# An antibody Fv against a Leptospira GHKL domain

The binder covers a surface where a helix of the target, a GHKL domain protein from Leptospira, lies beside the edge of a β-sheet. Charged side chains are mixed here with hydrophobic ones and exposed backbone. All structures and outcomes described below are computed, and none has been measured.

Target sequence: MEFDRLYRQYDYLKKLKSVLYYQGAVTHEVLGNLTEILKDRITNQKGKNKILNVFIEMVQNVSHYSLEKEGDYGVGLIIVKEKNHILKLSTANLLSEETASTLEKKLDHFLSLSEAEVKELYLQKIKGERPKSSKGAGLGFLEILRKSDFPFRSSFEKTPNGNFFFTLTVFFRLG

Starting Fv: VH: QVQLQQSGAELVKPGASVKLSCKASGYDFTSYMMNWVRQRPEQGLEWIGWIYPEYNKIQYNEKFKGKATLTTDTSSSTAYMQLSRLTSEDSAVYFCARTSSNFILEYWGQGTLVTVSA VL: DIVMTQSPATLSVTPGDRVSLSCRASQSYFLWLHWYQQKSHESPRLLIKYESQLMSGIPSRFSGSGSGSDFTLSINSVEPEDVGVYYCQNANRQQRTFGAGTKLELK

The predicted pose of the binder on its target:
């Protein structure tokens, strides 16, 4: 029984051919280690700094906003896959219903913007939003949208407990 | 509970205009895009455009520019679509549909039949 | 502009059949693809988002698959209530295009 379950998991992960797969608390050390793994896999890629910056932002969102915590650090899922010259960066974490609703409205707004409007809104937020103690999730998502090659994909799935499973996926064309 | 209630059927003559309504309830009306979709008899679905009330932003399918005009009344949580210079080709059912995340049309009104007859 | 091509146009089935409905996109790179069901005299209903994510309340006999430019909606064991038209949709920032639909009917 335990063997069958582990073998199915192994076989499934093997077929994914993922660059990396992590589930757990996202500490500063974990972020650093995952970033280095990705960096090593894209060392020769044009635009690697853009990819790394978006990855760091996505993973930091898990640590900061996950409903699940271990100490001060959010718990979530981080997956990186490459197929057909497309790099797919995915994160997932739980959110409360209230946070999920707020985030959904904000993401809908950002996705309605043209590239020029995204740039303009980002610049306005940099000028008006002077930092330290509160860094809005909105600025991070604008940065992701500004730097990714394709619109990001998100989903909000209600769990049996009434919470929401939030997923975020960003795509880059590798050249 | 999200609900979209559309206005009743319209029978109109060629050359006239008609204004269709879609009254929303169960959510914050201004926070989401409202889409309009046409379905002519025995035909598929055609996206007409969307309006985003909070930001006063509209996008039209090029095919419908000049034919459709989208507006909202936020005090009544109602979206409107005016169809101009009607011809028999405009005879169709017109749906409103609210976007959920990532441009997904999750919530639909019941549709309004417009019949253009000489 | 991306054109969505659905086939077959009509599919006649017997309850219990396993069926597959095809949707092809005119471009070969990754798309945001959704599936809708429209029963006679009803509004469309969202069945599947993002190629394969089944909406809450939709029977598990429905599934979606595919990537790139080729996508499939499958019904494991068709029931009489599944009669209707099925549309695929590409939806992104610039484009919201539907396929012409596949009509599912009983023999």
């Amino acid at each position: 029984m335990e063997f069958d379950r582990l073998y199915r998991q192994y076989d499934y992960l093997k077929k994914l051919k993922s660059v990396l797969y992590y589930q757990g608390a996202v500490t500063h050390e974990v972020l650093g280690n995952l970033t280095e793994i990705l960096k090593d896999r894209i060392t020769n890629q044009k635009g690697k700094n853009k990819i790394l910056n978006v990855f760091i932002e996505m993973v930091q969102n898990v640590s900061h906003y996950s409903l699940e915590k271990e100490g001060d650090y959010g718990v979530g899922l981080i997956i990186v896959k490459e197929k057909n010259h497309i790099l797919k960066l995915s994160t997932a974490n739980l959110l409360s219903e209230e946070t999920a609703s707020t985030l959904e409205k904000k993401l809908d707004h950002f996705l309605s913007l043209s590239e020029a409007e995204v740039k303009e809104l980002y610049l306005q937020k940099i000028k008006g939003e002077r930092p330290k103690s509160s860094k809005g999730a909105g600025l991070g998502f604008l940065e992701i949208l500004r730097k990714s090659d394709f619109p990001f994909r998100s989903s909000f799935e209600k769990t049996p407990n009434g919470n929401f499973f939030f997923t975020l996926t960003v795509f880059f064309r590798l050249g | 509970q999200v609900q979209l209630q559309q206005s009743g059927a319209e029978l109109v003559k060629p050359g006239a205009s008609v204004k269709l309504s879609c009254k929303a309830s169960g959510y914050d009306f201004t926070s989401y895009m409202m889409n309009w979709v046409r379905q002519r008899p025995e035909q598929g679905l055609e996206w007409i455009g969307w309006i985003y009330p909070e930001y006063n932003k509209i996008q039209y399918n090029e095919k419908f520019k000049g034919k459709a005009t989208l507006t909202t009344d936020t005090s009544s949580s109602t979206a409107y679509m005016q169809l101009s210079r009607l011809t028999s080709e405009d005879s169709a059912v017109y749906f409103c549909a609210r976007t959920s995340s990532n441009f997904i049309l999750e919530y639909w009104g019941q549709g309004t039949l417009v019949t253009v007859s000489a | 502009d991306i054109v969505m091509t659905q086939s077959p146009a009509t599919l006649s089935v017997t309850p219990g059949d396993r069926v597959s409905l095809s949707c092809r996109a005119s471009q070969s790179y990754f798309l945001w693809l959704h599936w809708y069901q429209q029963k006679s005299h009803e509004s469309p209903r969202l069945l599947i988002k993002y190629e394969s994510q089944l909406m809450s309340g939709i029977p598990s006999r429905f599934s979606g698959s595919g990537s790139g430019s080729d996508f499939t909606l499958s019904i494991n064991s068709v029931e009489p209530e599944d009669v209707g038209v099925y549309y695929c949709q590409n939806a992104n920032r610039q484009q919201r295009t539907f396929g012409a639909g596949t009509k599912l009917e009983l023999k």

Residues are numbered sequentially along each chain, not by an antibody convention. At the start, the heavy-chain loops lie along the target helix, from K105 to S112, and reach target E117. The light-chain loops mainly cover the sheet around target R153, S154 and F171.

## 1. Light-chain L31E

Light-chain L31, in CDR-L1, only grazes target R153. Replacing it with glutamate is expected to help greatly, and this variant becomes the best design so far.

E31 rests against target P151, while light-chain W32 gains packing and a backbone hydrogen bond at target S154. Some heavy-chain contacts with target K105 and H109 disappear. An acid may suit the neighbourhood of R153 better than leucine does, but no salt bridge forms, and the contacts do not fully explain so large a gain.

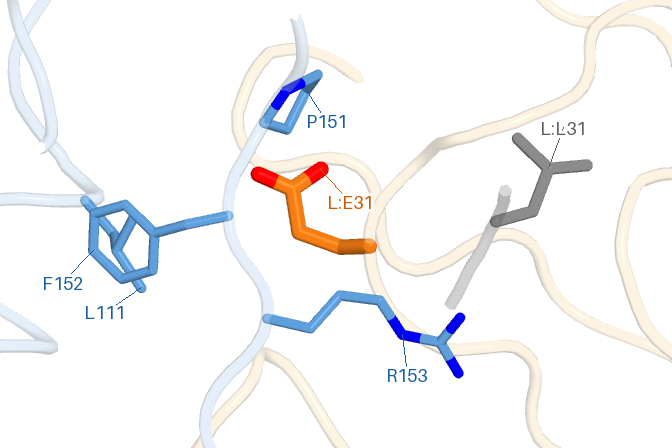
Light-chain L31E near target P151 and R153, with the old binder laid onto the new pose, the old side chain gray, the new one orange and target residues blue. Dashes in these pictures mark polar contacts in a single prediction; the text counts only contacts that most of the models share.

## 2. Light-chain Y29D + W32F

In CDR-L1, Y29 has no lasting contact with the target, whereas W32 lies against target R153 and S154 and hydrogen-bonds to the S154 backbone. The pair is predicted to be harmful and is dropped.

D29 forms a salt bridge with target R173, and F32 contacts target P151, F152 and R153. Phenylalanine is smaller than tryptophan and has no ring NH to donate. That may cost more than the salt bridge returns, although this variant cannot separate the effects.

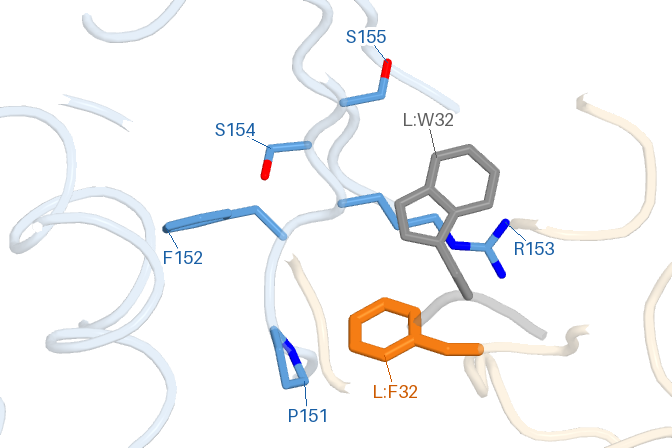
Light-chain W32F with target residues P151 to S155.

## 3. Heavy-chain N102G

N102, in CDR-H3, hydrogen-bonds to both the side chain and the backbone of target S154. Glycine here is expected to hurt, so asparagine stays.

G102 merely brushes target L111. The pose shifts, and neighbouring heavy-chain S101 loses its hold on target E104. In this setting the asparagine probably helps fix the loop against the strand.

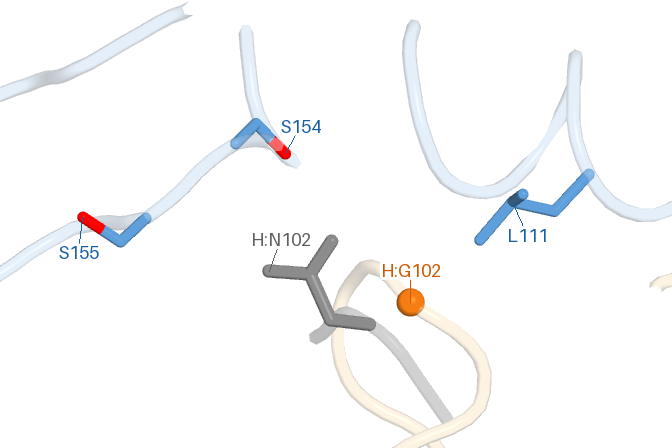
Heavy-chain N102G with target L111, S154 and S155.

## 4. Light-chain R93E

R93, in CDR-L3, lies against target L111 and L145. Reversing its charge is predicted to be very harmful, and the variant is set aside.

E93 makes no persistent contact. The long aliphatic stem of arginine can cover leucines while keeping its charge accessible to water. Glutamate is probably too short for this, and it may also be repelled by nearby target E115.

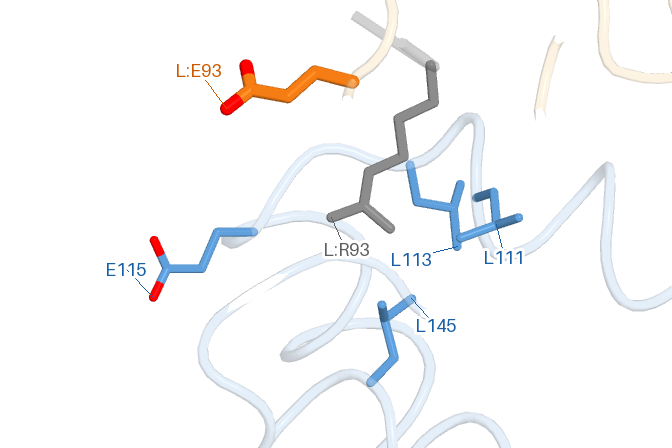
Light-chain R93E with target L111, L113, E115 and L145.

## 5. Heavy-chain N102L

Leucine, similar in size to asparagine, replaces the residue that hydrogen-bonds to target S154. This is expected to hurt badly and is not kept.

The complex has no reliable modelled pose, so new contacts cannot be assigned. Leucine plausibly crowds the polar strand edge without supplying hydrogen bonds, a penalty that glycine would avoid.

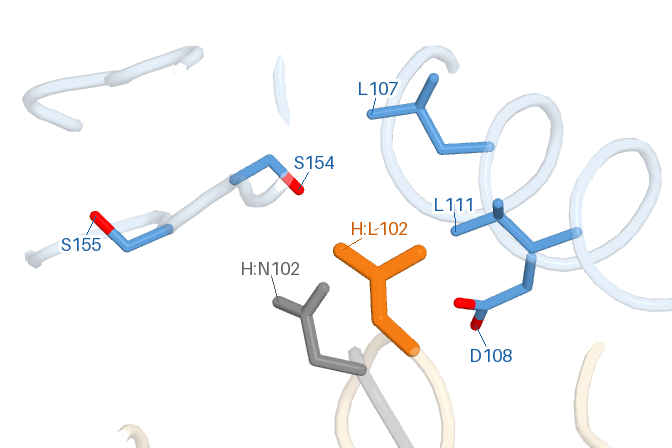
Heavy-chain N102L with target D108, L111 and S154.

## 6. Heavy-chain Y52Q + light-chain R93W

Heavy-chain Y52, in CDR-H2, rests on target S112, and light-chain R93 covers target L111 and L145. Together the substitutions are predicted to be strongly harmful, and both are discarded.

The binder's placement becomes uncertain. Glutamine gives up an aromatic face, while tryptophan puts a rigid ring in place of a flexible cation. Either could be responsible.

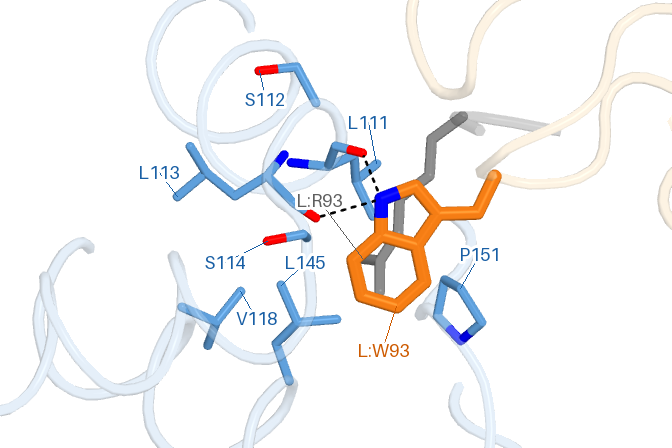
Light-chain R93W with target residues including L111, L113, L145 and P151.

## 7. Heavy-chain S31N + Y32H + K57L + light-chain E51F

Heavy-chain S31 and Y32, in CDR-H1, only skim target K105. Heavy-chain K57, in CDR-H2, contacts target L113 and pairs with target E117, while light-chain E51, in CDR-L2, pairs with target R153. The combination is expected to hurt severely, and none of it is retained.

No dependable pose emerges. Removing the partners of E117 and R153 is a likely cause, but no single substitution can be blamed.

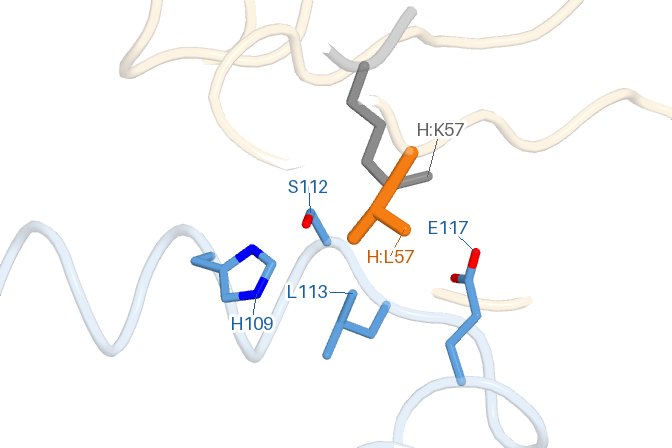
Heavy-chain K57L with target H109, S112, L113 and E117.

## 8. Heavy-chain K57H + light-chain Y29D

Heavy-chain K57 touches target L113 and forms a salt bridge with target E117; light-chain Y29 has no regular partner. The pair is predicted to be very harmful, leaving the best design so far unchanged.

The modelled arrangement is again unreliable. Histidine, short and mostly neutral, is probably a poor partner for E117. However, Y29D also appears in the unfavorable variant 2 and may contribute.

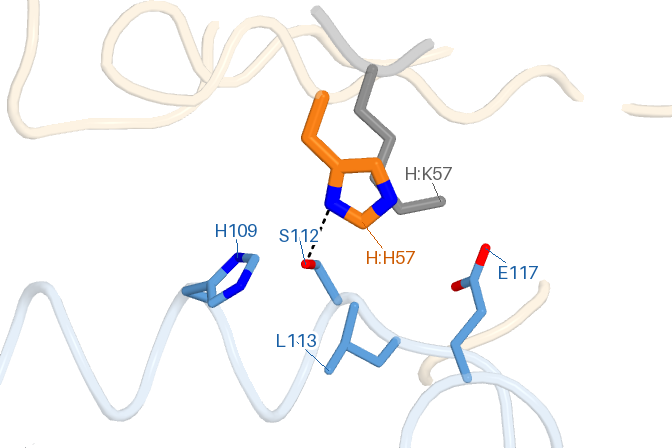
Heavy-chain K57H with target H109, S112, L113 and E117.

## 9. Light-chain W32D + E51K

Both original residues engage target R153, W32 by packing and E51 through a salt bridge, and W32 also contacts target S154. Changing them together is expected to hurt greatly, so both stay as they were.

The binder finds no well-defined position. Aspartate removes the aromatic cover and lysine brings like charge toward R153, probably dismantling recognition of this arginine.

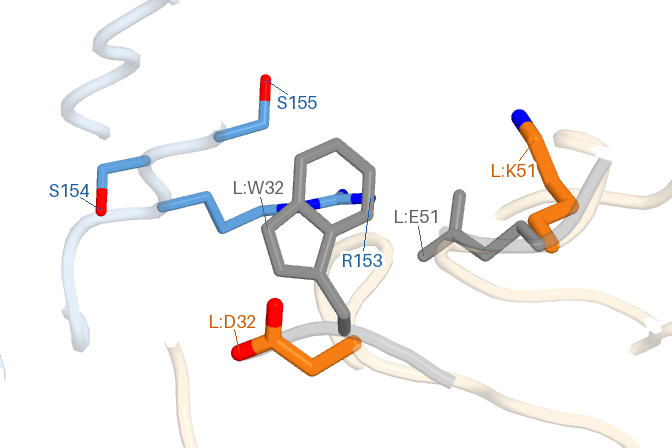
Light-chain W32D + E51K, laid onto the earlier design's pose, with target R153, S154 and S155.

## 10. Heavy-chain F103N + light-chain Y29H

Heavy-chain F103, in CDR-H3, sits against target L111, while light-chain Y29 makes no consistent contact. This variant is predicted to be harmful and is not carried forward.

N103 hardly reaches L111, H29 remains unengaged, and the pose moves. Lost hydrophobic packing at position 103 is the likelier explanation, though it is not tested alone.

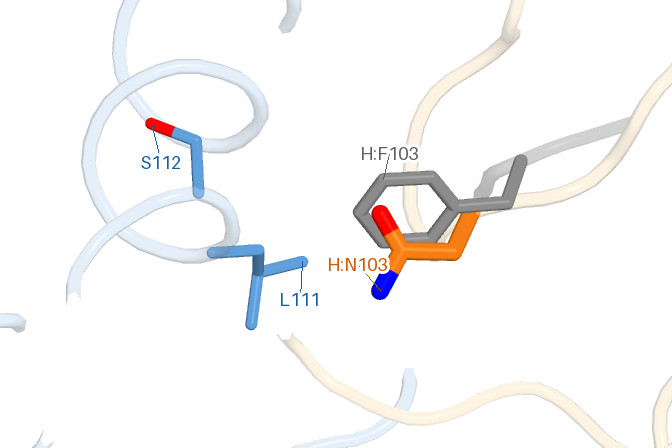
Heavy-chain F103N with target L111 and S112.

## 11. Heavy-chain F103L + light-chain Q53E

Heavy-chain F103 contacts target L111, and light-chain Q53, in CDR-L2, contacts target E157. The two substitutions are expected to help, and both enter the best design so far.

L103 fits against target D108, L111 and S112, whereas E53 has no stable contact. Heavy-chain D28 and S31 re-engage target K105, while light-chain E31 leaves target P151 and light-chain W32 loses its hydrogen bond. Leucine may follow the helix surface better than a flat ring, but the credit belongs to the pair.

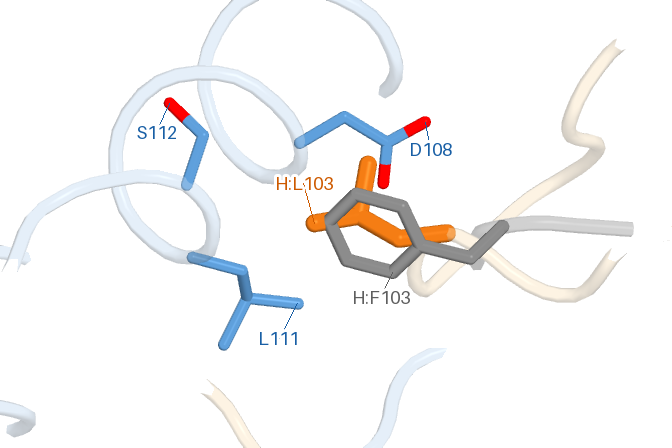
Heavy-chain F103L with target D108, L111 and S112.

## 12. Light-chain W32F

Light-chain W32 now spans target P151, R153 and F171. On its own, phenylalanine is predicted to be harmful, and tryptophan is retained.

F32 keeps P151 and R153 but no longer reaches F171. Because W32 has already lost its hydrogen bond to the strand, ring size is the more likely explanation. The same substitution may account for some of the loss in variant 2.

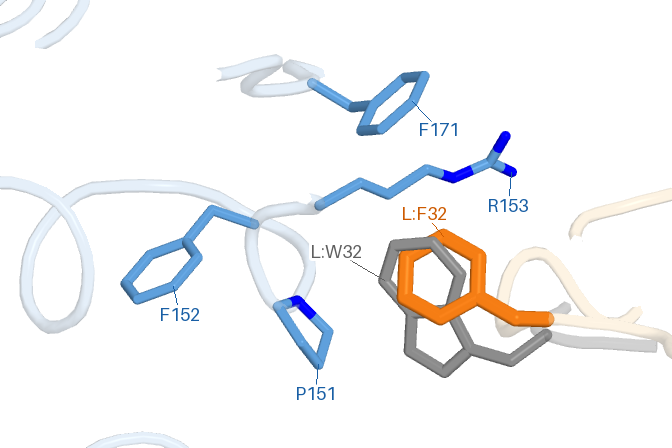
Light-chain W32F with target P151, F152, R153 and F171.

## 13. Heavy-chain S31D

Heavy-chain S31 touches and hydrogen-bonds to target K105. Aspartate is predicted to be harmless but brings no clear gain, so serine stays.

D31 forms a salt bridge with K105 as heavy-chain D28 loses its own. The lysine appears simply to exchange partners.

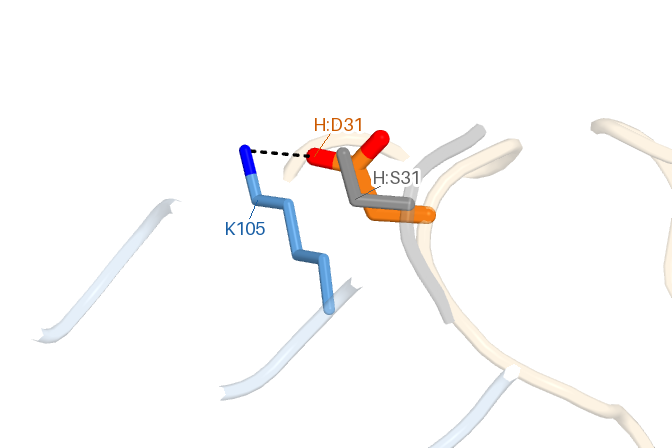
Heavy-chain S31D with target K105.

## 14. Heavy-chain Y32R + K57R + N102G + light-chain N92L

Heavy-chain Y32 grazes target E104, and heavy-chain K57 pairs with target E117. Heavy-chain N102 contacts target L111 and R153, hydrogen-bonds to target S154, and bonds through its backbone to target D108. Light-chain N92, in CDR-L3, has no steady partner. This set is expected to help, and all four substitutions are kept.

R32 forms salt bridges with E104 and D108. R57 preserves the E117 bridge and adds packing and hydrogen bonds at target S112. L92 meets target P151, and G102 keeps only the backbone bond to D108.

Arginine's reach and broad guanidinium group plausibly suit the acidic helix. Since N102G alone is unfavorable in variant 3, the altered surroundings may accommodate it, or the other gains may outweigh its cost. No substitution earns individual credit.

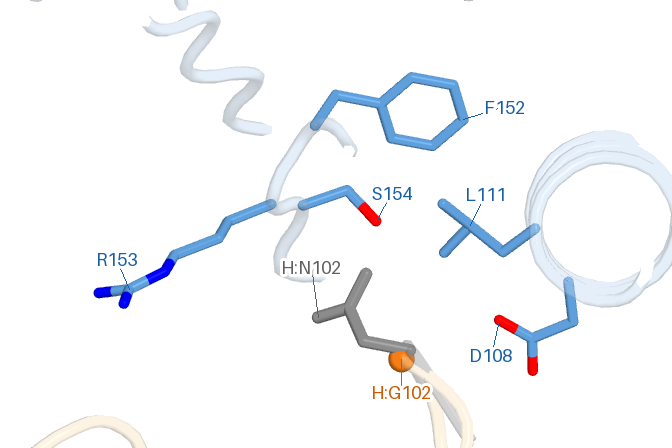
Heavy-chain N102G with target D108, L111, R153 and S154.

## The resulting design

Variant 14 is the best design overall, with a confidently modelled interface, and is predicted to bind much better than the starting Fv. It carries heavy-chain Y32R + K57R + N102G + F103L and light-chain L31E + Q53E + N92L.

Final Fv: VH: QVQLQQSGAELVKPGASVKLSCKASGYDFTSRMMNWVRQRPEQGLEWIGWIYPEYNRIQYNEKFKGKATLTTDTSSSTAYMQLSRLTSEDSAVYFCARTSSGLILEYWGQGTLVTVSA VL: DIVMTQSPATLSVTPGDRVSLSCRASQSYFEWLHWYQQKSHESPRLLIKYESELMSGIPSRFSGSGSGSDFTLSINSVEPEDVGVYYCQNALRQQRTFGAGTKLELK

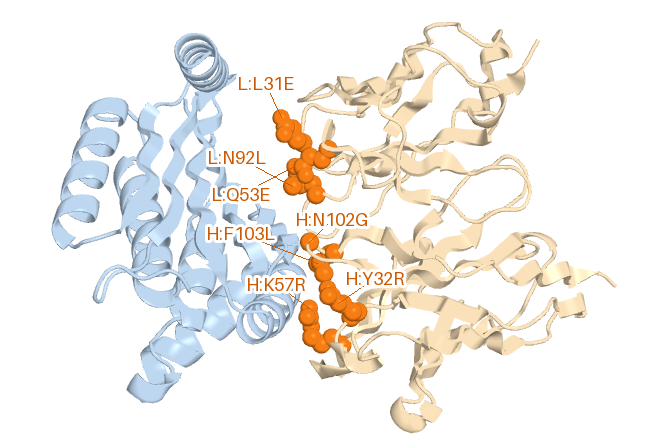
The whole final complex, with the target pale blue, the binder pale orange and side chains that differ from the start as orange spheres.

## What this target wants from a binder

Along the target's helical side, the predictions favor long cations at heavy-chain 32 and 57, facing target E104, D108 and E117. They favor a hydrophobic residue at heavy-chain 103 against target L111, with heavy-chain Y52 and Y55 retained over target H109. These preferences come from combined substitutions or conserved contacts. Heavy-chain 102 works with asparagine bonded to target S154, or with glycine in the final combination.

On the sheet side, they favor tryptophan at light-chain 32 across target P151, R153 and F171, with light-chain F30 and Y50 alongside and light-chain E51 paired with R153. Light-chain R93, and possibly L92, suit the target loop around P151. Glutamate is strongly preferred to leucine at light-chain 31, although it has no steady contact in the final model.

The predictions argue against a smaller ring at light-chain 32, an acid at light-chain 93 and leucine at heavy-chain 102. Less directly, they discourage removing the charged partners of target E117 and R153. Offering target K105 another acid brings no expected benefit.